Engineer: The target is an AlpA family phage regulatory protein from Sphaerotilus, possibly one domain of it.
Target sequence: MVSNTHPQATATPAPAEAKPDRLIRLAEVETLTGLKKSSLYNLLRAGKFVKPVRLSSRCTAWSYAAVQAWIQARITEAEAQQ
The binder is an antibody Fv, with each chain numbered sequentially from its first residue.
Starting VH and VL: VH: EVQLQQSGPELVKPGASVKMSCKASGYMFLVHPMHWVKQKPGQGLEWIGYIRPLYDETKYNEKFKGKATLTSDKSSSTAYMELSSLTSEDSAVYYCARGLAFDYWGQGTLVTVSA VL: DIVMTQSPATLSVTPGDRVSLSCRASQSVGKKFHWYRQKSHESPRLLIKYATRRDSGIPSRFSGSGSGSDFTLSINSVEPEDVGVYYCQNTNSEPFTFGSGTKLEIK

Folding the sequences together gives this model.
Amino acid sequence: MVSNTHPQATATPAPAEAKPDRLIRLAEVETLTGLKKSSLYNLLRAGKFVKPVRLSSRCTAWSYAAVQAWIQARITEAEAQQ
Amino acid sequence: EVQLQQSGPELVKPGASVKMSCKASGYMFLVHPMHWVKQKPGQGLEWIGYIRPLYDETKYNEKFKGKATLTSDKSSSTAYMELSSLTSEDSAVYYCARGLAFDYWGQGTLVTVSA
Amino acid sequence: DIVMTQSPATLSVTPGDRVSLSCRASQSVGKKFHWYRQKSHESPRLLIKYATRRDSGIPSRFSGSGSGSDFTLSINSVEPEDVGVYYCQNTNSEPFTFGSGTKLEIK
């Protein structure tokens, strides 16, 4: 059950934690990357994009963390070539 | 701080296999390829191959195809290398190294193959 | 495979000397070329990336030059802590080969 009205008891700071991952669909991948479906699938066929997770025969998704890592890798590679 | 922590030394018999690990911390594991490098005692450096966890892509130096197998576990940010059919020629220190310019290196895993 | 030929094999120097280490690639590698130092019983450490750019934390006495197939690592005033073996590396094409190394010693 997600709904919870209990007060949080602790003020003790925890170490910074990595955000949990989530699955995203093609529309969100397009928004995050700025690339259209055809460009993303061309990259995928060339082995240059994150492989999707097939949740069912009709349901394909991507790891949000992996797509973010892909974006950062592109930035890092561009900076290395300067 | 970026750290690559490798598994401890291995003493193994000829013909066996060994699997070693390289645990990454302090950076986004998926962003950078992980390379493996061999160094026999008192000798130079040999590139074995890499894994790009982001693409599940591996590449091997032809010399090590059939000898080395590279894998990773994204959830634990750990890269692995397995060496098969060990001989005395495989006795060496094995390093993992991160990135396009090998900017961080693990401390090395000593493998000793002895009858 | 690209052969990386380093010279000299051994370089014996006095602290304060200016030294140059050479590495020649058998084919052009552009600027996808790096220098490492390995001190005794340690992992290699990246010194110069992409032929000319010092890695973070590397003292300014280290500099790299060259592009294509001929590369030089310069140390403008050698310190005792610079003892070790220096390796060059191609990352332009696989396999990503290393040179055989130049051992830097103090007299």
Structures and binding outcomes here are all computed from models, and no experiment has tested them.

Engineer: Begin with VL Y50K, in CDR2 of the light chain. It swaps a large aromatic side chain for a long, positively charged one. What happens?

Analyst: The variant is predicted to bind more weakly than the parent sequence. VL Y50 rests against A80 of the target. The model doesn't place K50 with confidence, so the contacts can't say why; losing the aromatic contact with A80 may contribute.

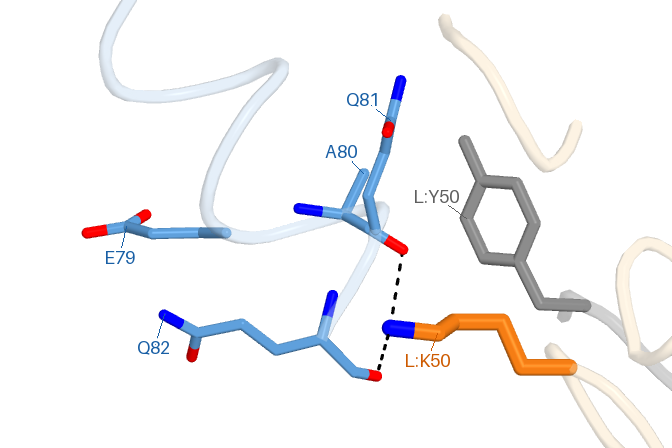
VL Y50K beside target residues E79, A80, Q81 and Q82, with the old side chain in gray, the new one in orange and the target in blue. In every panel, a dashed line is a polar contact in that particular model; the discussion ignores those that don't recur across predictions.

Engineer: Next is a double replacement on the same parent sequence, VH Y55S/VL Y50V. Both sites are in CDR2 of their chains, and both lose an aromatic ring.

Analyst: Predicted binding is weaker. VH Y55 contacts K48, F49 and W70 of the target, and its side chain H-bonds to W70 and to the backbone of K48. VL Y50 touches A80. Neither new side chain gets a reliable placement. Serine is probably too small to replace tyrosine's contacts, but the two replacements came together, so neither can be blamed alone.

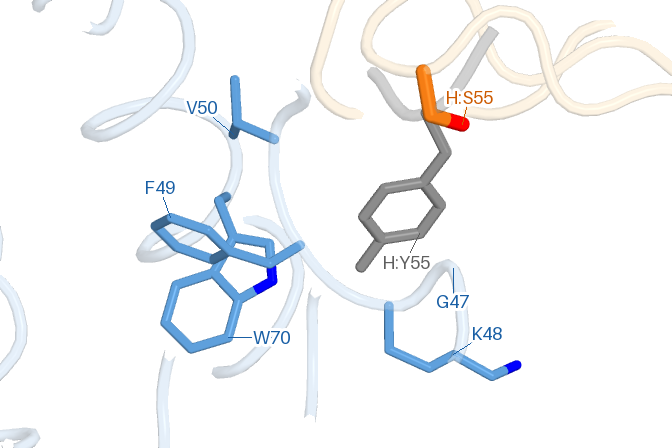
VH Y55S, laid onto the earlier design's pose, with target residues G47, K48, F49, V50 and W70.

Engineer: Turn to CDR3 of the heavy chain, with VH L100F. An aromatic ring replaces a branched aliphatic chain.

Analyst: Predicted binding is unchanged, and the parent sequence stays. L100 lies against target E77, and so does F100. The pose shifts, bringing VH R52 near R74 of the target, two like charges. The ring adds bulk but no polar group to engage the acidic E77, which may be why little is gained.

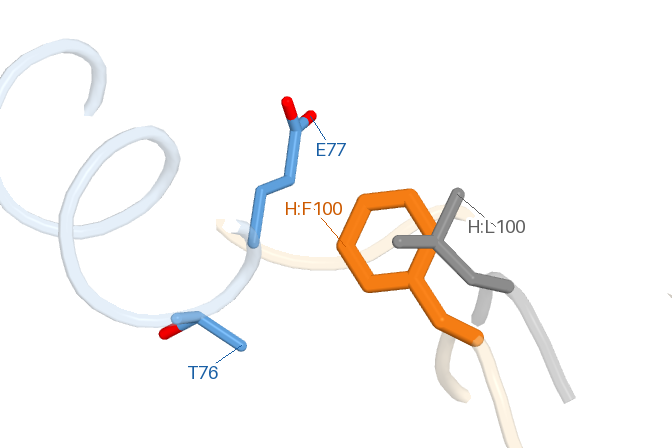
VH L100F with target residues T76 and E77.

Engineer: Now VH R52K/Y55L, both in CDR2. One keeps the positive charge; the other trades an aromatic, polar side chain for an aliphatic one.

Analyst: This variant ranks about level with the parent sequence, which is kept. K52 retains the salt bridge that R52 makes with target E77, as expected when the charge is conserved. L55 still contacts K48 and F49 but gives up W70 and both of tyrosine's H-bonds. VH L30 also loses A69. The pair is tolerated as a whole; the separate effects are unknown.

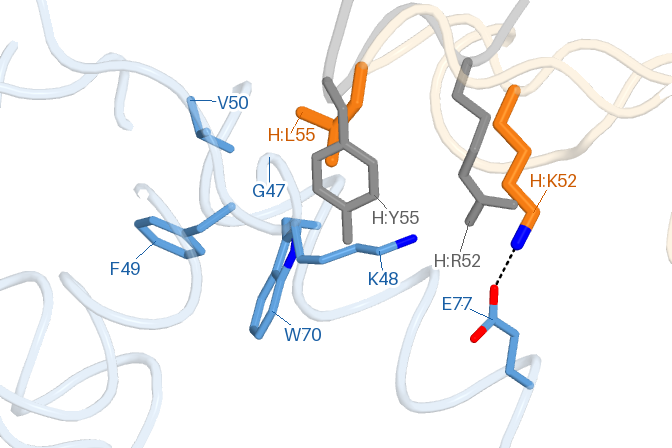
VH R52K and Y55L with target residues G47, K48, F49, V50, W70 and E77.

Engineer: Back to VH position 100 with L100W. Tryptophan is larger than phenylalanine and carries a ring NH. How does it compare?

Analyst: Computed binding goes up, and L100W joins the parent sequence. Where L100 only lies against target E77, W100 H-bonds to it. The pose shifts, and VL R53 gains an H-bond to the backbone of E79. VH R52 now sits near K48 and R74, which looks unfavorable on charge alone. A likely reason for the gain is that tryptophan offers both a broad surface and a polar group, whereas phenylalanine offers only the surface.

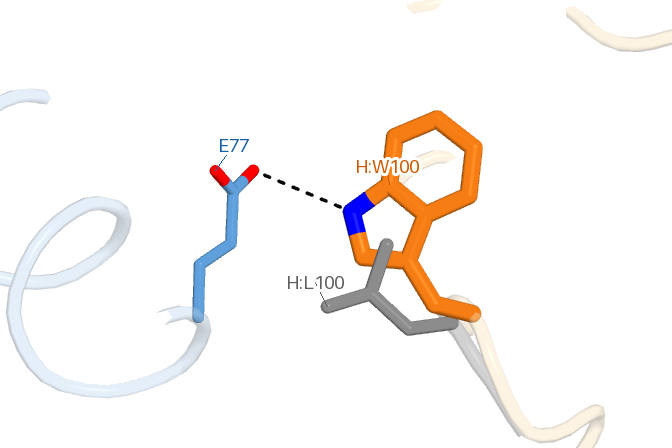
VH L100W, with the old binder laid onto the new pose, beside target residue E77.

Engineer: With W100 in place, try VH Y55L by itself.

Analyst: Predicted binding is unchanged, so Y55 stays in the parent sequence. In this parent, Y55 contacts K48, F49 and W70 and H-bonds to W70, R74 and the backbone of K48. L55 keeps K48 and F49, adds V50 and loses the H-bonds. Elsewhere, VH L54 gains A69, W100 gains A80 and VL K32 gains Q81, while VH M28 loses A69 and L30 loses both A66 and A69. These gains and losses may roughly cancel.

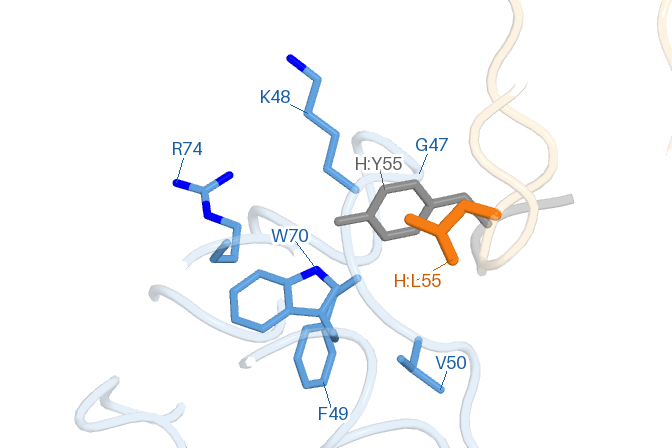
VH Y55L with target residues G47, K48, F49, V50, W70 and R74.

Engineer: Add a light-chain replacement to it: VH Y55L/VL Y50K, again on the parent sequence with W100.

Analyst: This variant is predicted to bind much more tightly, and both replacements are carried forward. VL K50 now has a settled position, with its side chain H-bonded to the backbone of target E79 and Q82. VL Y50 had only touched A80. VH L55 again contacts K48 and F49, and VL K32 H-bonds to Q81. Since Y55L alone changes nothing in this parent, the gain seems to need K50. Yet K50 ranks worse in the starting sequence, so its value appears to depend on its surroundings.

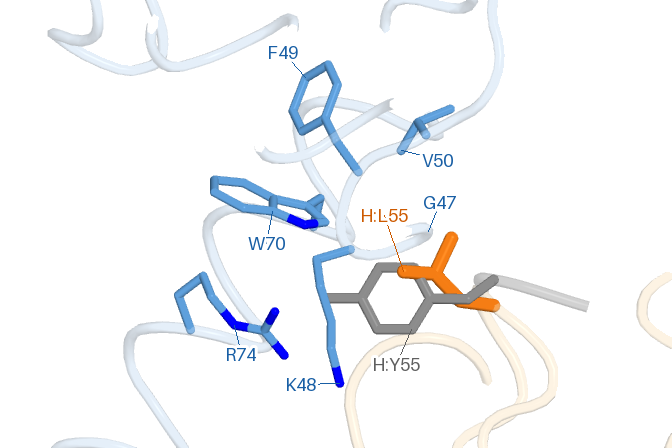
VH Y55L with target residues G47, K48, F49, V50, W70 and R74.

Engineer: Now CDR1 of the heavy chain, with VH M28N. A flexible nonpolar side chain becomes a short polar one.

Analyst: The variant ranks better, and N28 enters the parent sequence. M28 no longer has a lasting contact with the target in this parent, so little is given up. N28 comes only marginally close to target A69, but the pose shifts and VH L30 regains its contact with A69. The benefit may come from that neighbor, or from a polar side chain suiting a site that is hardly buried.

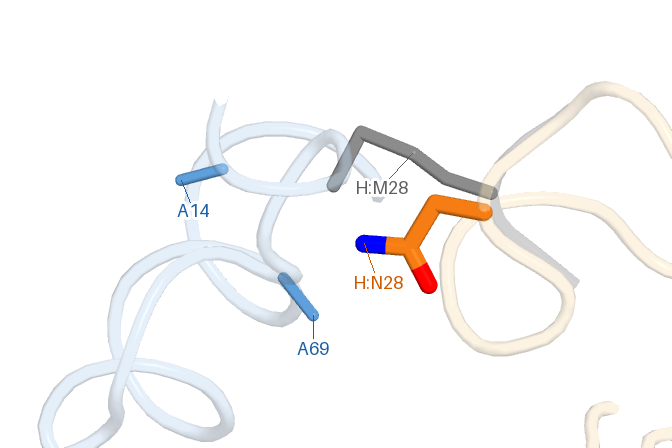
VH M28N with target residues A14 and A69.

Engineer: Position 55 again, this time VH L55F, aliphatic to aromatic.

Analyst: Predicted binding is reduced, and L55 stays. The contacts don't explain it: F55 keeps K48 and F49 of the target and adds W70, while VH H32 gains T76. The bulkier ring may fit less comfortably, but that is a guess.

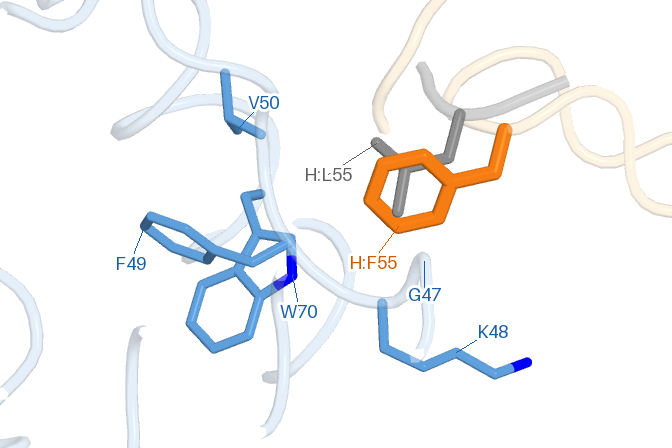
VH L55F with target residues G47, K48, F49, V50 and W70.

Engineer: Consider VH L30I/VL K32G, one in CDR1 of each chain. The first moves a branch point; the second removes a charged side chain entirely.

Analyst: Computed binding goes down sharply. VH I30 keeps L30's contact with target A69. VL K32 contacts Q81 and H-bonds to it, and G32 has nothing to replace that with. The lost lysine is the visible difference, though the pair doesn't isolate it. The parent sequence is kept.

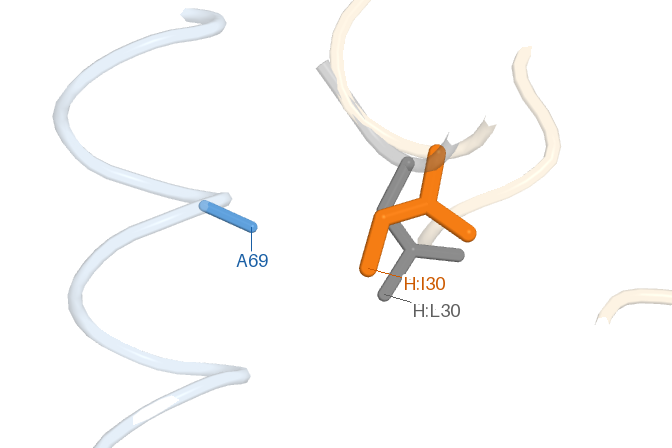
VH L30I with target residue A69.

Engineer: The same heavy-chain replacement with a different partner: VH L30I/VL K32Y.

Analyst: It also ranks far worse. Neither I30 nor Y32 is placed with confidence, so there are no contacts to interpret. Tyrosine lacks lysine's charge, which may matter near Q81 of the target, but L30I is present in both variants and could be at fault. The parent sequence stands.

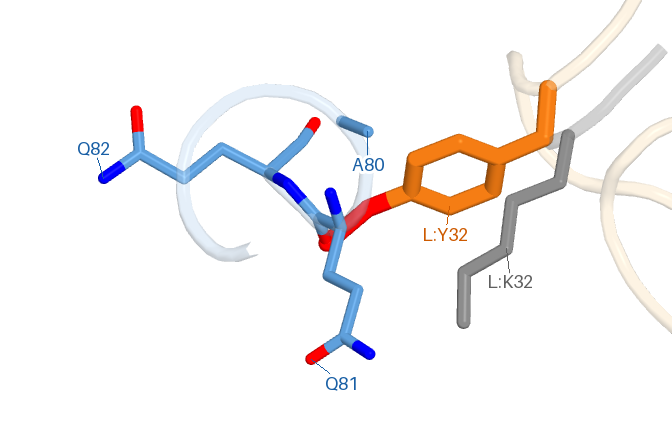
VL K32Y with target residues A80, Q81 and Q82.

Engineer: Next, VH V31Y/VL K32R. In VH CDR1 a small aliphatic side chain becomes a large aromatic one; in VL CDR1 the charge is kept.

Analyst: The variant is predicted to bind more weakly, and the parent sequence remains. On paper the contacts look fuller. VH Y31 keeps V31's contacts with target A69 and Q72 and adds a backbone H-bond to T76, and VL R32 still engages Q81. The contacts therefore don't account for the loss. Tyrosine's bulk may strain the fit, but the two replacements can't be separated.

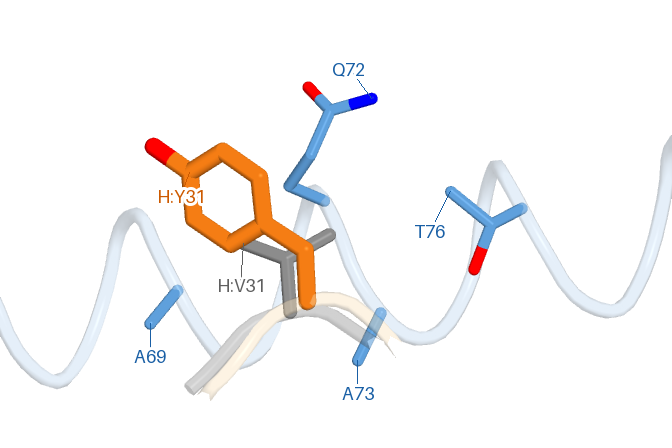
VH V31Y with target residues A69, Q72, A73 and T76.

Engineer: What about VH R52V, which removes the positive charge in CDR2?

Analyst: Predicted binding is much weaker, so R52 stays. It forms a salt bridge with target E77, despite sitting near the like-charged R74. V52 has no dependable placement, but valine cannot make a salt bridge at all. Losing that charge pairing is the likeliest reason, and it fits with lysine being tolerated here earlier.

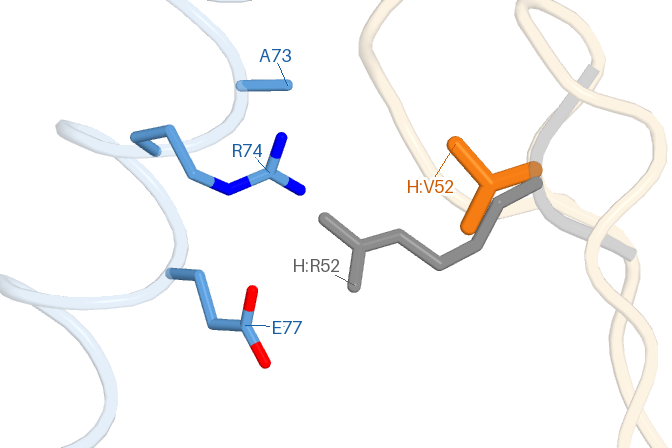
VH R52V, laid onto the earlier design's pose, with target residues A73, R74 and E77.

Engineer: Two positions along sits VH L54. Try L54I, a swap between aliphatic side chains of equal size.

Analyst: Predicted binding is unchanged, and L54 is kept. I54 holds on to A69 and W70 of the target and adds V50. Similar size and nonpolar character probably explain the tolerance.

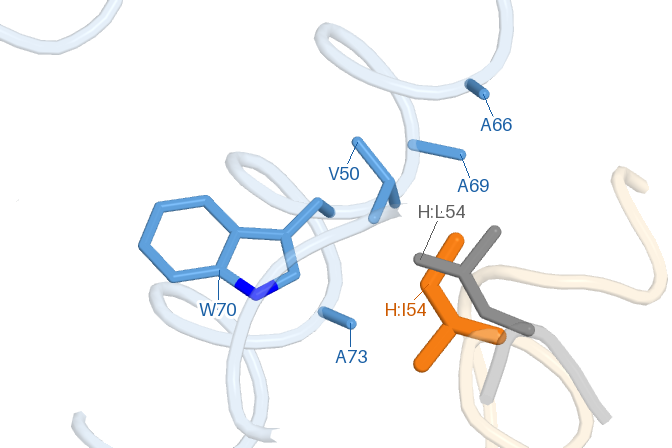
VH L54I with target residues V50, A66, A69, W70 and A73.

Engineer: Return to VH position 31 with V31L, slightly longer and still aliphatic.

Analyst: This one ranks far worse, and V31 stays. L31 keeps target Q72 and picks up A73 but loses A69, and VH L30 loses A69 too. The extra length may push this part of CDR1 away from A69.

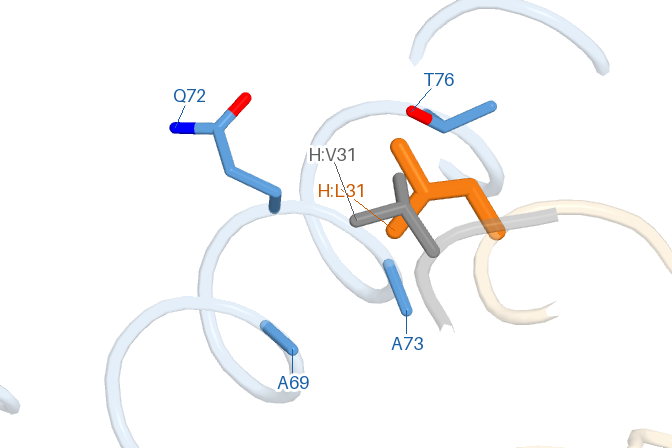
VH V31L with target residues A69, Q72, A73 and T76.

Engineer: Then go smaller, with VH V31A.

Analyst: Computed binding again drops steeply, and the parent sequence is retained. A31 reaches Q72 but not A69. The pose shifts: VH L30 also loses A69, W100 loses E77, and VL K50 loses its H-bond to the backbone of Q82. Alanine is probably too short to fill valine's place.

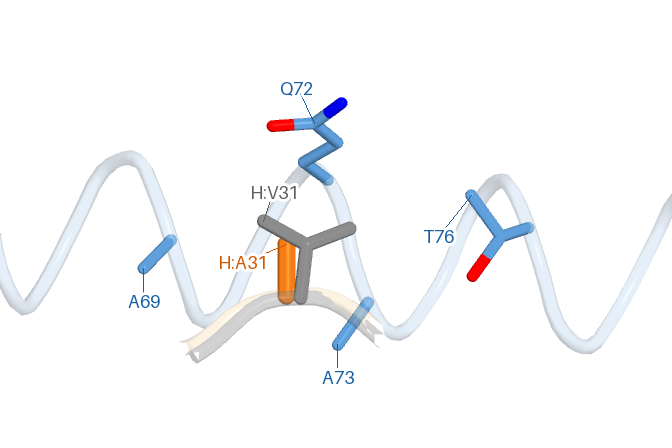
VH V31A with target residues A69, Q72, A73 and T76.

Engineer: And VH V31G, with no side chain at all?

Analyst: Predicted binding is again far weaker, and V31 remains. G31 makes a backbone H-bond to target T76 but loses V31's contacts with A69 and Q72. The new H-bond doesn't appear to make up for the missing nonpolar side chain.

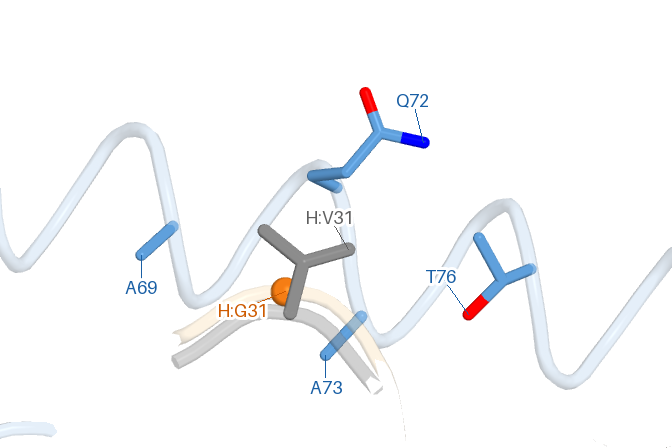
VH V31G with target residues A69, Q72, A73 and T76.

Engineer: Finally, VL K50Y puts the original tyrosine back into the current parent sequence.

Analyst: The variant ranks worse, so K50 stays. Y50 returns to A80 of the target, and the H-bonds from K50 to the backbone of E79 and Q82 disappear. In this setting, lysine's polar contacts seem worth more than tyrosine's nonpolar one.

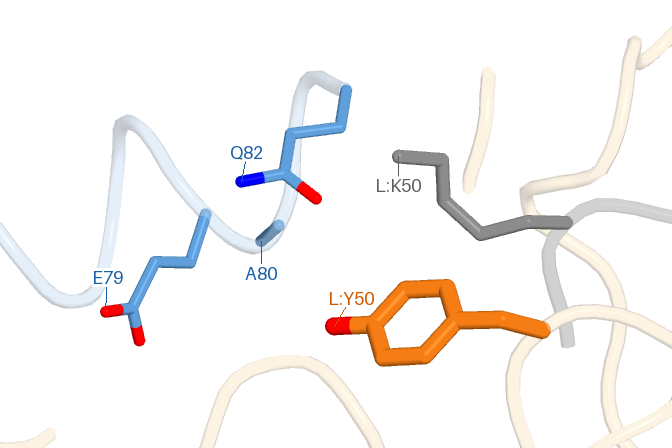
VL K50Y with target residues E79, A80 and Q82.

Engineer: Which sequence comes out on top?

Analyst: The best design carries VH M28N/Y55L/L100W and VL Y50K, and is predicted to bind far more tightly than the start.
Final VH and VL: VH: EVQLQQSGPELVKPGASVKMSCKASGYNFLVHPMHWVKQKPGQGLEWIGYIRPLLDETKYNEKFKGKATLTSDKSSSTAYMELSSLTSEDSAVYYCARGWAFDYWGQGTLVTVSA VL: DIVMTQSPATLSVTPGDRVSLSCRASQSVGKKFHWYRQKSHESPRLLIKKATRRDSGIPSRFSGSGSGSDFTLSINSVEPEDVGVYYCQNTNSEPFTFGSGTKLEIK

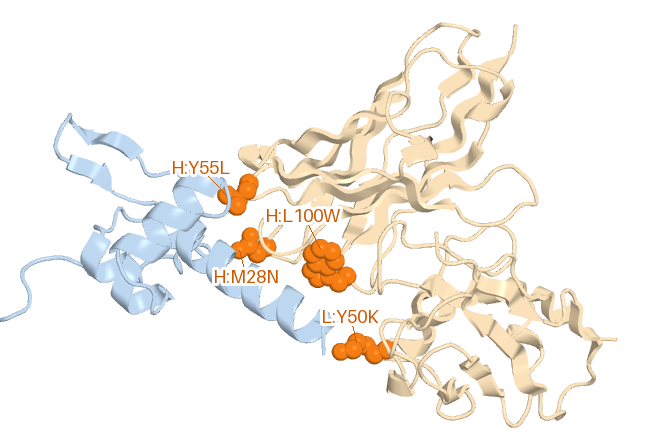
The whole final complex, with the target in pale blue, the binder in pale orange and the side chains that differ from the start as orange spheres.

Engineer: What does this target want from a binder?

Analyst: The predictions favor a nonpolar heavy-chain patch over the target's A69, W70, K48 and F49, ringed by charged and polar contacts to E77, E79, Q81 and Q82.

VH31 looks the most exacting. Valine is favored, while glycine, alanine and leucine all rank far worse; tyrosine also fails, though only tested alongside VL K32R. VH52 wants a positive charge to pair with E77: valine is costly, and lysine is tolerated together with Y55L.

At VH100, tryptophan is favored over leucine, and phenylalanine brings no gain. VH54 accepts leucine or isoleucine. At VH55, leucine serves as well as tyrosine and better than phenylalanine; serine was tried only in a losing pair. Asparagine is favored over methionine at VH28, the only swap tested there.

VL50 depends on context. Lysine is favored once W100 and L55 are present, but not in the starting sequence, so a replacement that fails early can merit another try. Keeping VH L30 and VL K32 is the cautious choice, since every variant changing either ranks worse, though always in pairs.

Avoid removing the charge at VH52 or resizing VH31. Also avoid judging by contacts alone: VH L55F adds some and is still predicted to bind more weakly.